# Changes to a minibinder against ribosome hibernation promoting factor

The target was ribosome hibernation promoting factor from Gemmatimonadota.

Target sequence: MRISMTARHFELSDTLRRHVENRLAGLDKYHQRATRVEVTLTDEKREKRVEAHAFVDGDHDIHAEASASDFRTAVNRLSEKLGRQMKRRRDRRVNHKAPRLNEQIPTQEGVEGSES

Starting binder sequence: GSSEENVKIKVWIEPDGSLVVRIRDPKGRFFTMIFKFEDDDSKLTEEDLREIRERARREVLEVLGKSGDEIARRVEEEIKRKVEELLRR

Modelled complex:
């Protein structure tokens, strides 16, 4: 998964950058395969604002935003919002896996088209 | 020309392979973009380079508007140049 970050009006520390990367990578494991995530972090003095745009292969983009008094908390909230959206798409049919009846017909019959 | 002297552009690659672009406008406002690739990332493809340049161009134009076209081009060129130097090693 590719991550790009834009930090506006503050110095992006290695610790915060790594936190963003780790939280977003965790989302890829069990929600949806995001191919790219674009994150914007903005210091607005009174609150720290974060936005993300996740591009998911074969599906609509996902957008989320959050803010808090510090970036670490804002990123945690952002990650949770993204995770809920990804999970909702994955669960568009919770337990909607079609029940597999005993349709295990011997596939060997298809191979033995007797045209040999 | 040299109509870019009021905007400072710095592009570098960090030891972990991340590409960093830092742009500072005449008002002292700045932004930093970081592009991180696959974990082992031994290889940037031509596609990757195109996407990075396009993203950087878009950010410059959003900040500077239409007057940023020349600056956006210089940012793209510097990104291309740094990446090609890295790949030549």
């Amino acid at each position: 998964m590719r991550i790009s970050m834009t930090a506006r009006h503050f110095e992006l520390s290695d610790t915060l950058r790594r936190h963003v990367e780790n939280r977003l990578a965790g989302l890829d494991k069990y929600h949806q395969r995001a191919t790219r995530v674009e994150v914007t972090l903005t210091d607005e003095k009174r609150e720290k604002r974060v936005e993300a745009h996740a591009f998911v292969d074969g599906d609509h983009d996902i957008h989320a935003e959050a803010s808090a008094s510090d970036f670490r908390t804002a990123v945690n909230r952002l990650s949770e919002k993204l995770g809920r959206q990804m999970k909702r798409r994955r669960d568009r049919r919770v337990n909607h896996k079609a029940p597999r009846l005993n349709e295990q017909i011997p596939t060997q019959e298809g191979v033995e088209g007797s045209e040999s | 020309g040299s109509s870019e002297e009021n905007v400072k552009i710095k592009v570098w690659i960090e030891p972990d392979g991340s590409l960093v672009v830092r742009i500072r406008d005449p008002k002292g406002r700045f932004f930093t973009m970081i592009f991180k690739f696959e974990d082992d990332d031994s290889k940037l493809t031509e596609e990757d380079l195109r996407e990075i340049r396009e993203r950087a161009r878009r950010e410059v134009l959003e900040v500077l508007g239409k007057s940023g076209d020349e600056i956006a081009r210089r940012v793209e060129e510097e990104i291309k140049r740094k990446v090609e130097e890295l790949l030549r090693r």

All structures and binding outcomes described here were computed, not measured.

Step 1. The binder received Met33His on its third strand, and Glu51Arg and Glu62Arg on its first helix. Met33 had rested against target Thr6, Glu51 had formed a salt bridge with target Arg2, and Glu62 had grazed target Arg8. Under these changes, predicted binding was better, and the result became the parent sequence. His33 hydrogen-bonded to target Thr6, plausibly suiting its hydroxyl better than methionine had. Arg51 and Arg62 lay against target Arg36 and Arg8, respectively, despite the like charges. No single change could be credited.

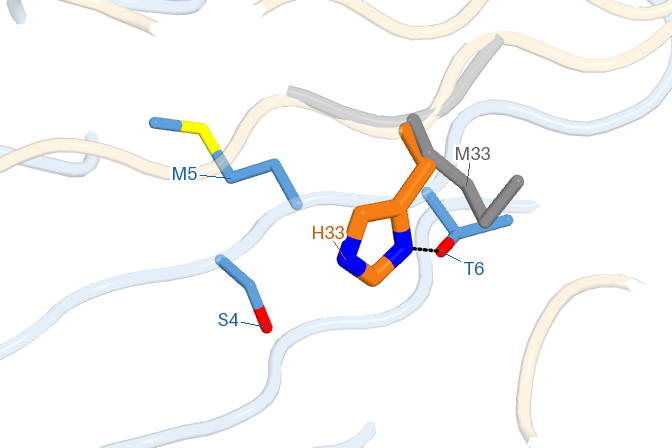
Met33His near target Ser4, Met5 and Thr6, with the old side chain gray, the new one orange and target residues blue. In every panel, a dashed line is a polar contact in that particular model; the discussion ignores those that don't recur across predictions.

Step 2. Lys36Arg was paired with Arg51Glu. On the third strand, Lys36 had made a backbone hydrogen bond with target Ile3 and a salt bridge with target Glu21, while Arg51 had touched target Arg36. Judged against the parent sequence, the pair greatly diminished predicted binding and was dropped. Binder Arg36 kept the backbone bond but lost the salt bridge, and Glu51 bridged to target Arg2 and Arg36. These seemingly favorable new charge pairs left the decline unexplained.

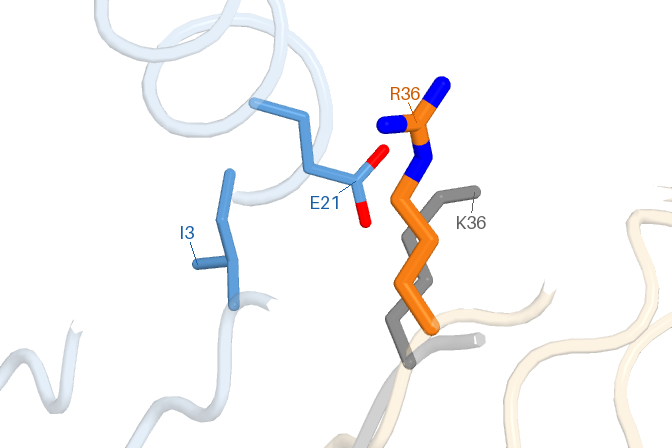
Lys36Arg beside target Ile3 and Glu21.

Step 3. Ile34Val, Phe35Met and Asp48Pro came together. Strand residue Ile34 had paired with the backbone of target Met5 and touched target Leu12 and Arg17. Phe35 had contacted target Arg2 and Ser4, and helical Asp48 had bridged to target Arg2. Once these changes were in, expected affinity was far lower, and they were discarded. No reliable bound arrangement emerged. Reduced strand packing, a lost charge or proline's strain on a helix could each have contributed.

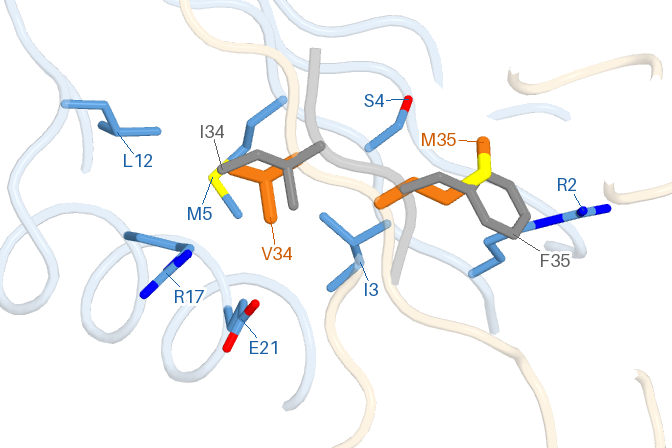
Ile34Val and Phe35Met with target Arg2, Ser4, Met5, Leu12 and Arg17.

Step 4. This step combined Phe30Gln, Lys36Trp, Phe37Tyr and Arg51Tyr. In the binder's loops, Phe30 had lain against target Phe10 and Glu11, and Phe37 had brushed target Arg2. Lys36 had engaged target Ile3 and Glu21, and Arg51 had met target Arg36. Our model suggested that the set hindered recognition, so the parent sequence stayed. Gln30 touched target His9, Tyr51 hydrogen-bonded to target Glu38, and Tyr37 took over the backbone bond to target Ile3 from position 36. Disturbed strand pairing may have outweighed the new contacts.

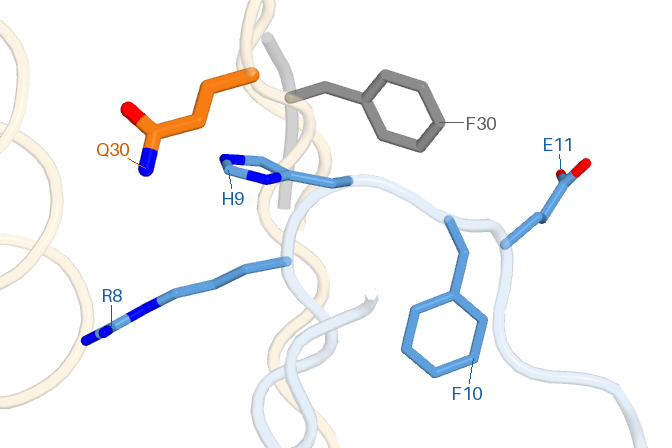
Phe30Gln near target His9, Phe10 and Glu11.

Step 5. Phe31Ile, Lys36Gln and Lys43Trp were introduced. Strand residue Phe31 had leaned on target Thr6, Lys36 had bridged to target Glu21, and loop residue Lys43 had lacked a steady partner. Under these changes, modelled binding was worse, and the set was not kept. Ile31 hardly reached the target, Gln36 retained its contacts apart from the salt bridge, and Trp43 found no partner. Lost packing on target Thr6, by both position 31 and binder Arg55, was one possible cause.

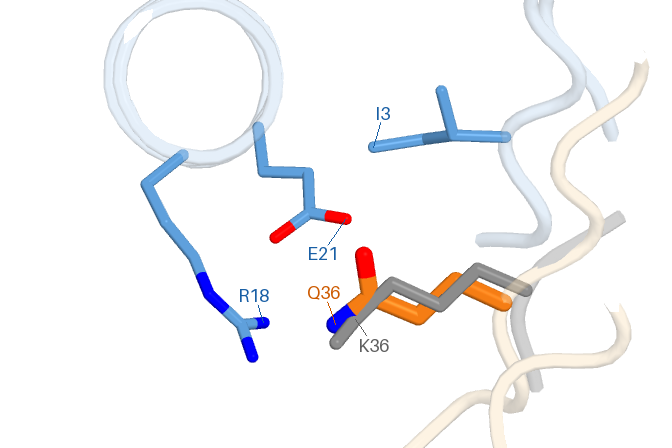
Lys36Gln with target Ile3, Arg18 and Glu21.

Step 6. Phe35Ala and Arg51Lys replaced a strand residue that had covered target Arg2 and Ser4 and a helix residue that had touched target Arg36. Compared with the parent sequence, the pair gave much poorer predicted binding and was rejected. Neither new residue held a steady target contact. Alanine was probably too small to fill the ring's space, although its effect could not be separated from the lysine's.

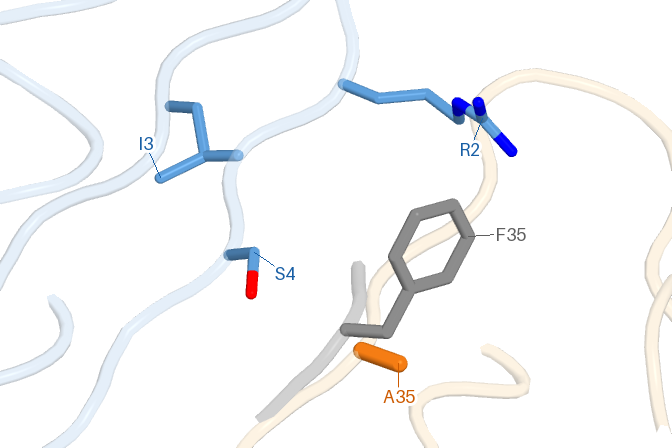
Phe35Ala opposite target Arg2, Ile3 and Ser4.

Step 7. Lys36Gln was combined with Phe37Val. Lys36 had contacted target Ile3 and Glu21, whereas Phe37 had only skimmed target Arg2. With both in place, predicted affinity was higher, and this became the parent sequence. Gln36 kept the backbone bond to target Ile3 and still lay against target Glu21, so the salt bridge appeared dispensable. Val37 made no lasting contact. The contacts did not explain the gain, but it cast suspicion on the changes accompanying Lys36Gln in step 5.

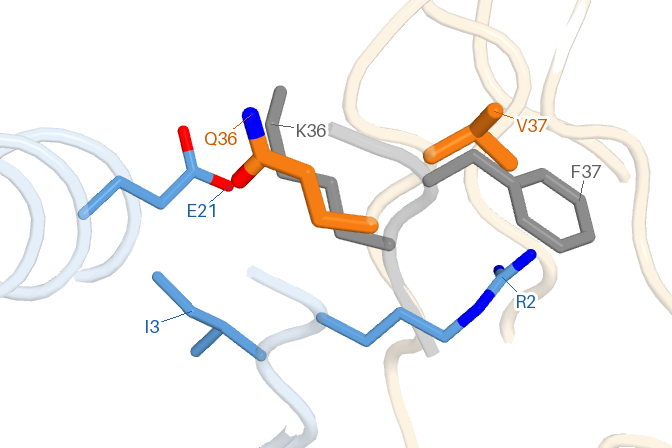
Lys36Gln and Phe37Val near target Arg2, Ile3 and Glu21.

Step 8. Arg22Phe, Phe31Leu and Gln36Ser altered the binder's second and third strands. Arg22 had formed a salt bridge with target Glu11, Phe31 had grazed target Ala7, and Gln36 had met target Ile3 and Glu21. The model suggested that these changes severely hindered recognition, and they were dropped. Phe22 touched target Glu11 without complementing its charge, Leu31 made only marginal contact, and Ser36 kept its backbone bond but fell short of target Glu21. Weaker engagement of these glutamates may have been responsible.

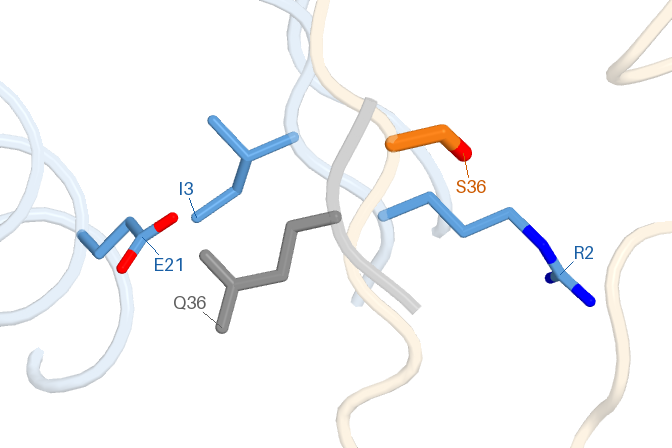
Gln36Ser beside target Arg2, Ile3 and Glu21.

Step 9. Ile34Thr was made alongside Arg62Glu. Ile34 had nestled against target Leu12 and Arg17, and Arg62 against target Arg8. Under this pair, computed binding was far worse, and the parent sequence was retained. Thr34 preserved the backbone bond to target Met5 but lost target Leu12, while Glu62 had no steady contact. A small polar side chain probably suited that hydrophobic spot poorly, though neither change was tested alone.

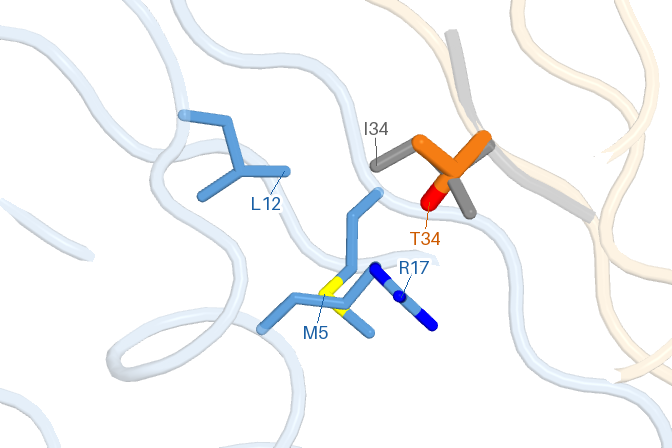
Ile34Thr with target Met5, Leu12 and Arg17.

Step 10. Arg22His, Arg51Val and Arg62Val replaced arginines that had contacted target Glu11, Arg36 and Arg8, respectively. Judged against the parent sequence, they conferred little change in predicted binding and were not adopted. All three new side chains made only glancing contact, but binder Arg55 gained a salt bridge with target Glu38, and binder Val63 reached target Arg8. Either the arginines contributed little or the new contacts compensated.

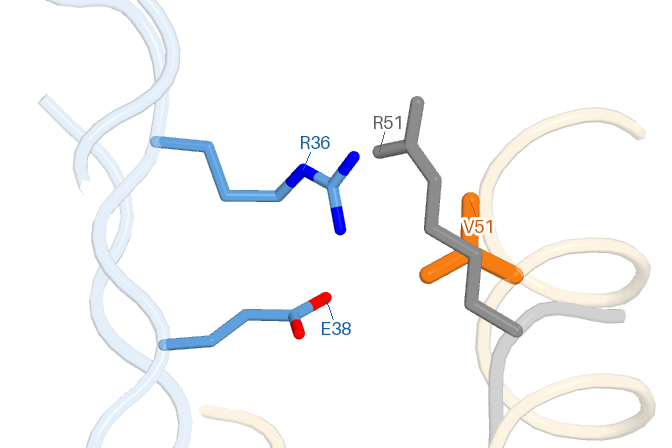
Arg51Val near target Arg36 and Glu38.

Step 11. Glu14Lys on the first strand joined Arg55Tyr, Glu59Leu and Arg62Gln on the first helix. Glu14 had sat near target Asp14, Arg55 had hydrogen-bonded to target Thr6 and Thr40, Glu59 had bridged to target Arg8, and Arg62 had touched that same arginine. Once these were in the sequence, expected affinity was much lower, and they were discarded. The binder could not be placed with confidence. Removing the polar interactions of Arg55 and Glu59 was a plausible cause.

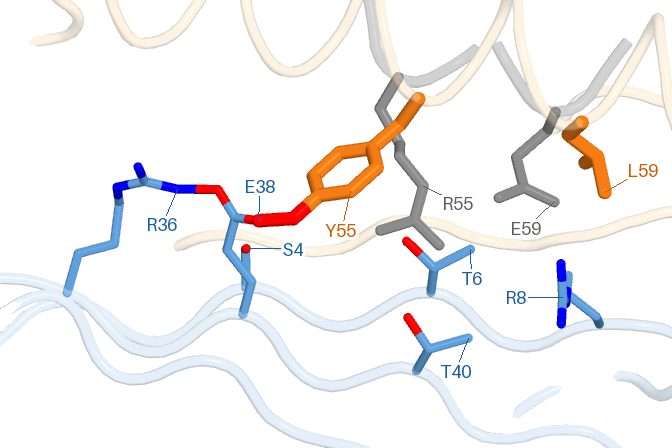
Arg55Tyr and Glu59Leu with target Thr6, Arg8, Glu38 and Thr40.

Step 12. Thr32Leu accompanied Arg51Glu. Strand residue Thr32 had shared a backbone hydrogen bond with target Ala7, and Arg51 had rested on target Arg36. Our model suggested that the pair strongly hindered recognition, so it was set aside. Leu32 lost the backbone bond, while Glu51 bridged to target Arg36 but approached the negative target Glu38. Looser strand pairing or that repulsion could have caused the decline.

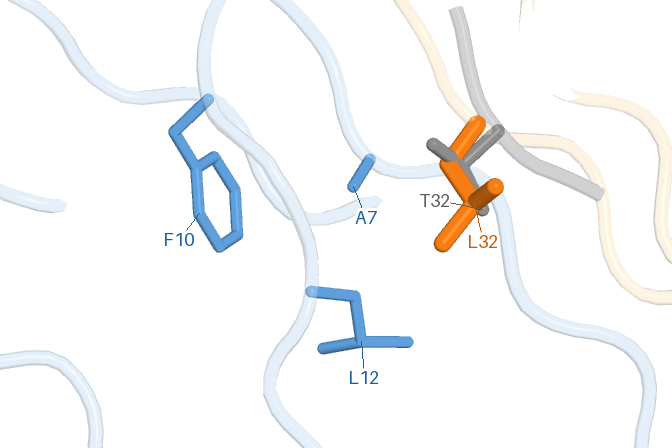
Thr32Leu near target Ala7, Phe10 and Leu12.

Step 13. The changes were Glu5Leu, Thr32Arg, Glu38Lys and Arg74Lys. Thr32 had paired with target Ala7, and the binder's loop residue Glu38 had touched target Met1. Glu5, in a loop, and Arg74, on the second helix, had lacked steady contacts. Under these changes, predicted binding was better, giving a new parent sequence. Of the new residues, only Arg32 held a contact, lying along target Arg8 despite their like charges. The strand pairing had also slipped by one residue: binder His33, Phe35 and Val37 now bonded to the backbones of target Ala7, Met5 and Ile3. His33 reached target Leu12, and Phe31 met target His9. This new alignment may have brought the gain, though its trigger was not isolated.

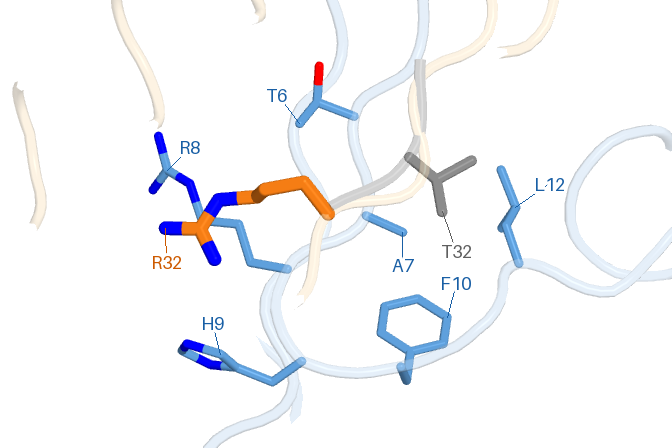
Thr32Arg with target Ala7, Arg8, His9 and Leu12.

Step 14. Phe35Tyr was paired with Arg55Ser. Phe35 had bonded to the backbone of target Met5 and pressed against target Leu12 and Arg17, while Arg55 had hydrogen-bonded to target Thr6 and Thr40. Relative to the parent sequence, the pair diminished predicted binding and was dropped. Tyr35 merely brushed target Ile3 and Ser4, and Ser55 had no steady partner. The added hydroxyl may have suited the hydrophobic site poorly, and serine was probably too short to reach the threonines.

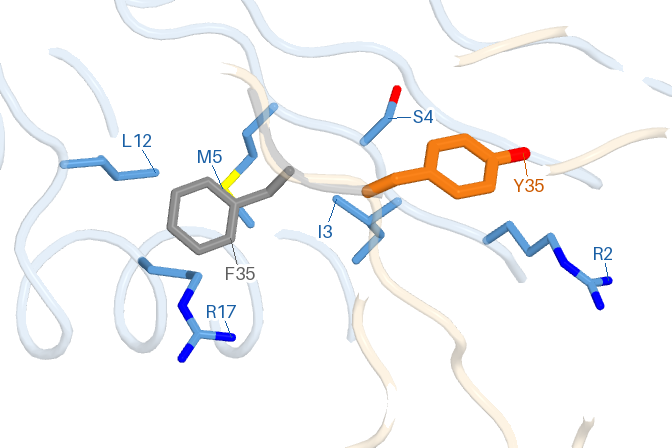
Phe35Tyr with target Ile3, Ser4, Met5, Leu12 and Arg17.

Step 15. Arg51Ile and Leu64Ala both lay on the first helix, where Arg51 had touched target Arg36 and Leu64 had made no lasting target contact. Once they were in, expected affinity was about the same, and the parent sequence stayed. Ile51 still lay against target Arg36, suggesting that this contact needed no positive charge. Target Arg2 traded a salt bridge with binder Asp39 for a hydrogen bond with binder Thr45.

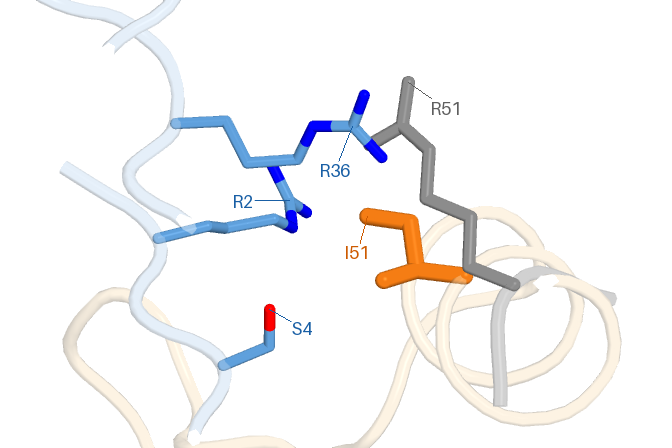
Arg51Ile near target Arg2, Ser4 and Arg36.

Step 16. Arg51Ile was next combined with Arg62Glu, replacing the arginines beside target Arg36 and Arg8. The model suggested that recognition was essentially unaffected, and the pair was not carried forward. Ile51 behaved as before, and Glu62 scarcely reached target Arg8. This tolerance pointed to Ile34Thr as the likelier problem in step 9, although the parent sequence had since changed.

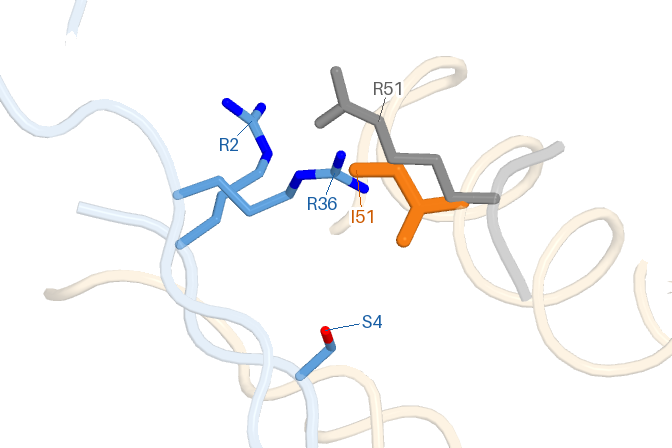
Arg51Ile shown with target Arg2, Ser4 and Arg36.

Step 17. Thr45Gln came with Glu59Ser. Loop residue Thr45 had grazed target Arg2, while Glu59 had touched target Thr6 and formed a salt bridge with target Arg8. Under these changes, predicted binding was far worse, and they were rejected. No dependable complex was available to inspect. Loss of the salt bridge was the likeliest reason, consistent with step 11, but Glu59 was never changed alone.

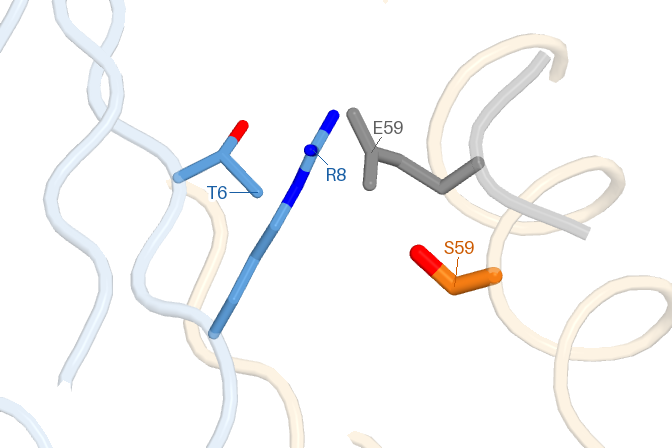
Glu59Ser beside target Thr6 and Arg8.

Step 18. Arg32Phe, Phe35Val, Gln36Leu and Val37Arg ran along the third strand into the next loop. Arg32 had touched target Arg8, and Phe35 had engaged target Met5, Leu12 and Arg17. Gln36 had skimmed target Ile3 and Ser4, and Val37 had paired with target Ile3. Judged against the parent sequence, the set conferred no clear change in predicted binding and was not adopted. Phe32 lay on target Arg8, Val35 on target Met5 and Arg17, Leu36 on target Ser4, and Arg37 on target Ile3 and Glu21. The backbone bonds at binder positions 35 and 37 survived, which may explain the tolerance.

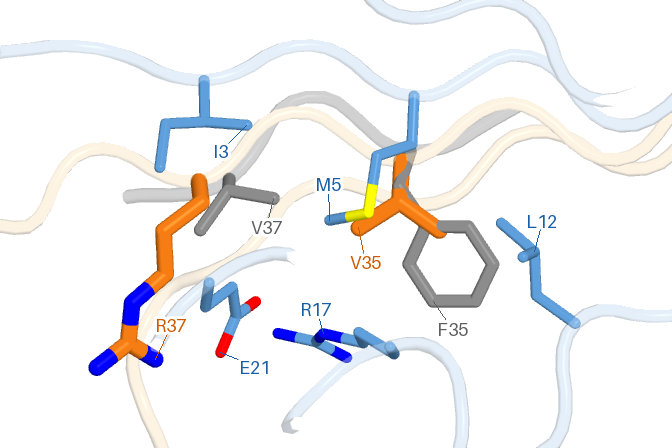
Phe35Val and Val37Arg with target Ile3, Met5, Leu12, Arg17 and Glu21.

The best design came from step 13 and was predicted to bind far better than the start. It carried Glu5Leu, Thr32Arg, Met33His, Lys36Gln, Phe37Val, Glu38Lys, Glu51Arg, Glu62Arg and Arg74Lys.

Final binder sequence: GSSELNVKIKVWIEPDGSLVVRIRDPKGRFFRHIFQVKDDDSKLTEEDLRRIRERARREVLRVLGKSGDEIARKVEEEIKRKVEELLRR

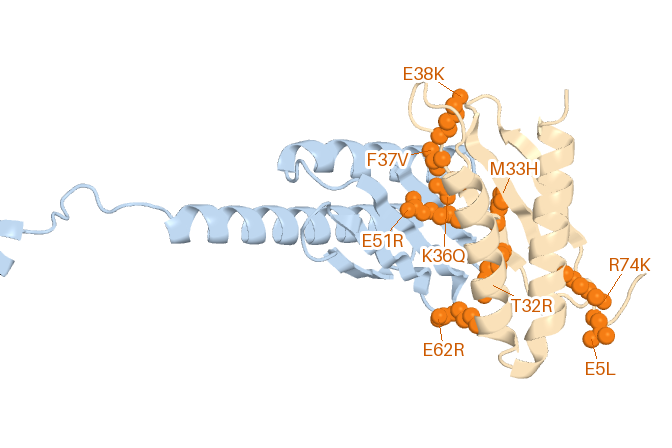
The final complex, with the target pale blue, the binder pale orange and side chains that differ from the start as orange spheres.

The predictions favored a binder that paired backbone to backbone with the target's first strand and adjoining loop, finally joining binder positions 31, 33, 35 and 37 to target His9, Ala7, Met5 and Ile3. They favored phenylalanine at 31, histidine at 33 and a nonpolar side chain facing target Leu12 and Arg17, supplied first by Ile34 and later by Phe35. On the binder's helix, they favored long polar side chains: Arg55 reaching target Thr6 and Thr40, and Glu59 meeting target Arg8. Acidic Asp39 and Asp48 complemented target Arg2, while binder positions 51 and 62 tolerated aliphatic replacements.

Because changes always came in groups, the cautions remained inferences. The predictions argued against adding a hydroxyl at the site facing target Leu12, replacing Arg55 or Glu59, or restoring glutamate at binder position 51. Added salt bridges did not guarantee better predicted binding, and preserving strand pairing together with its side-chain packing appeared the safer guide.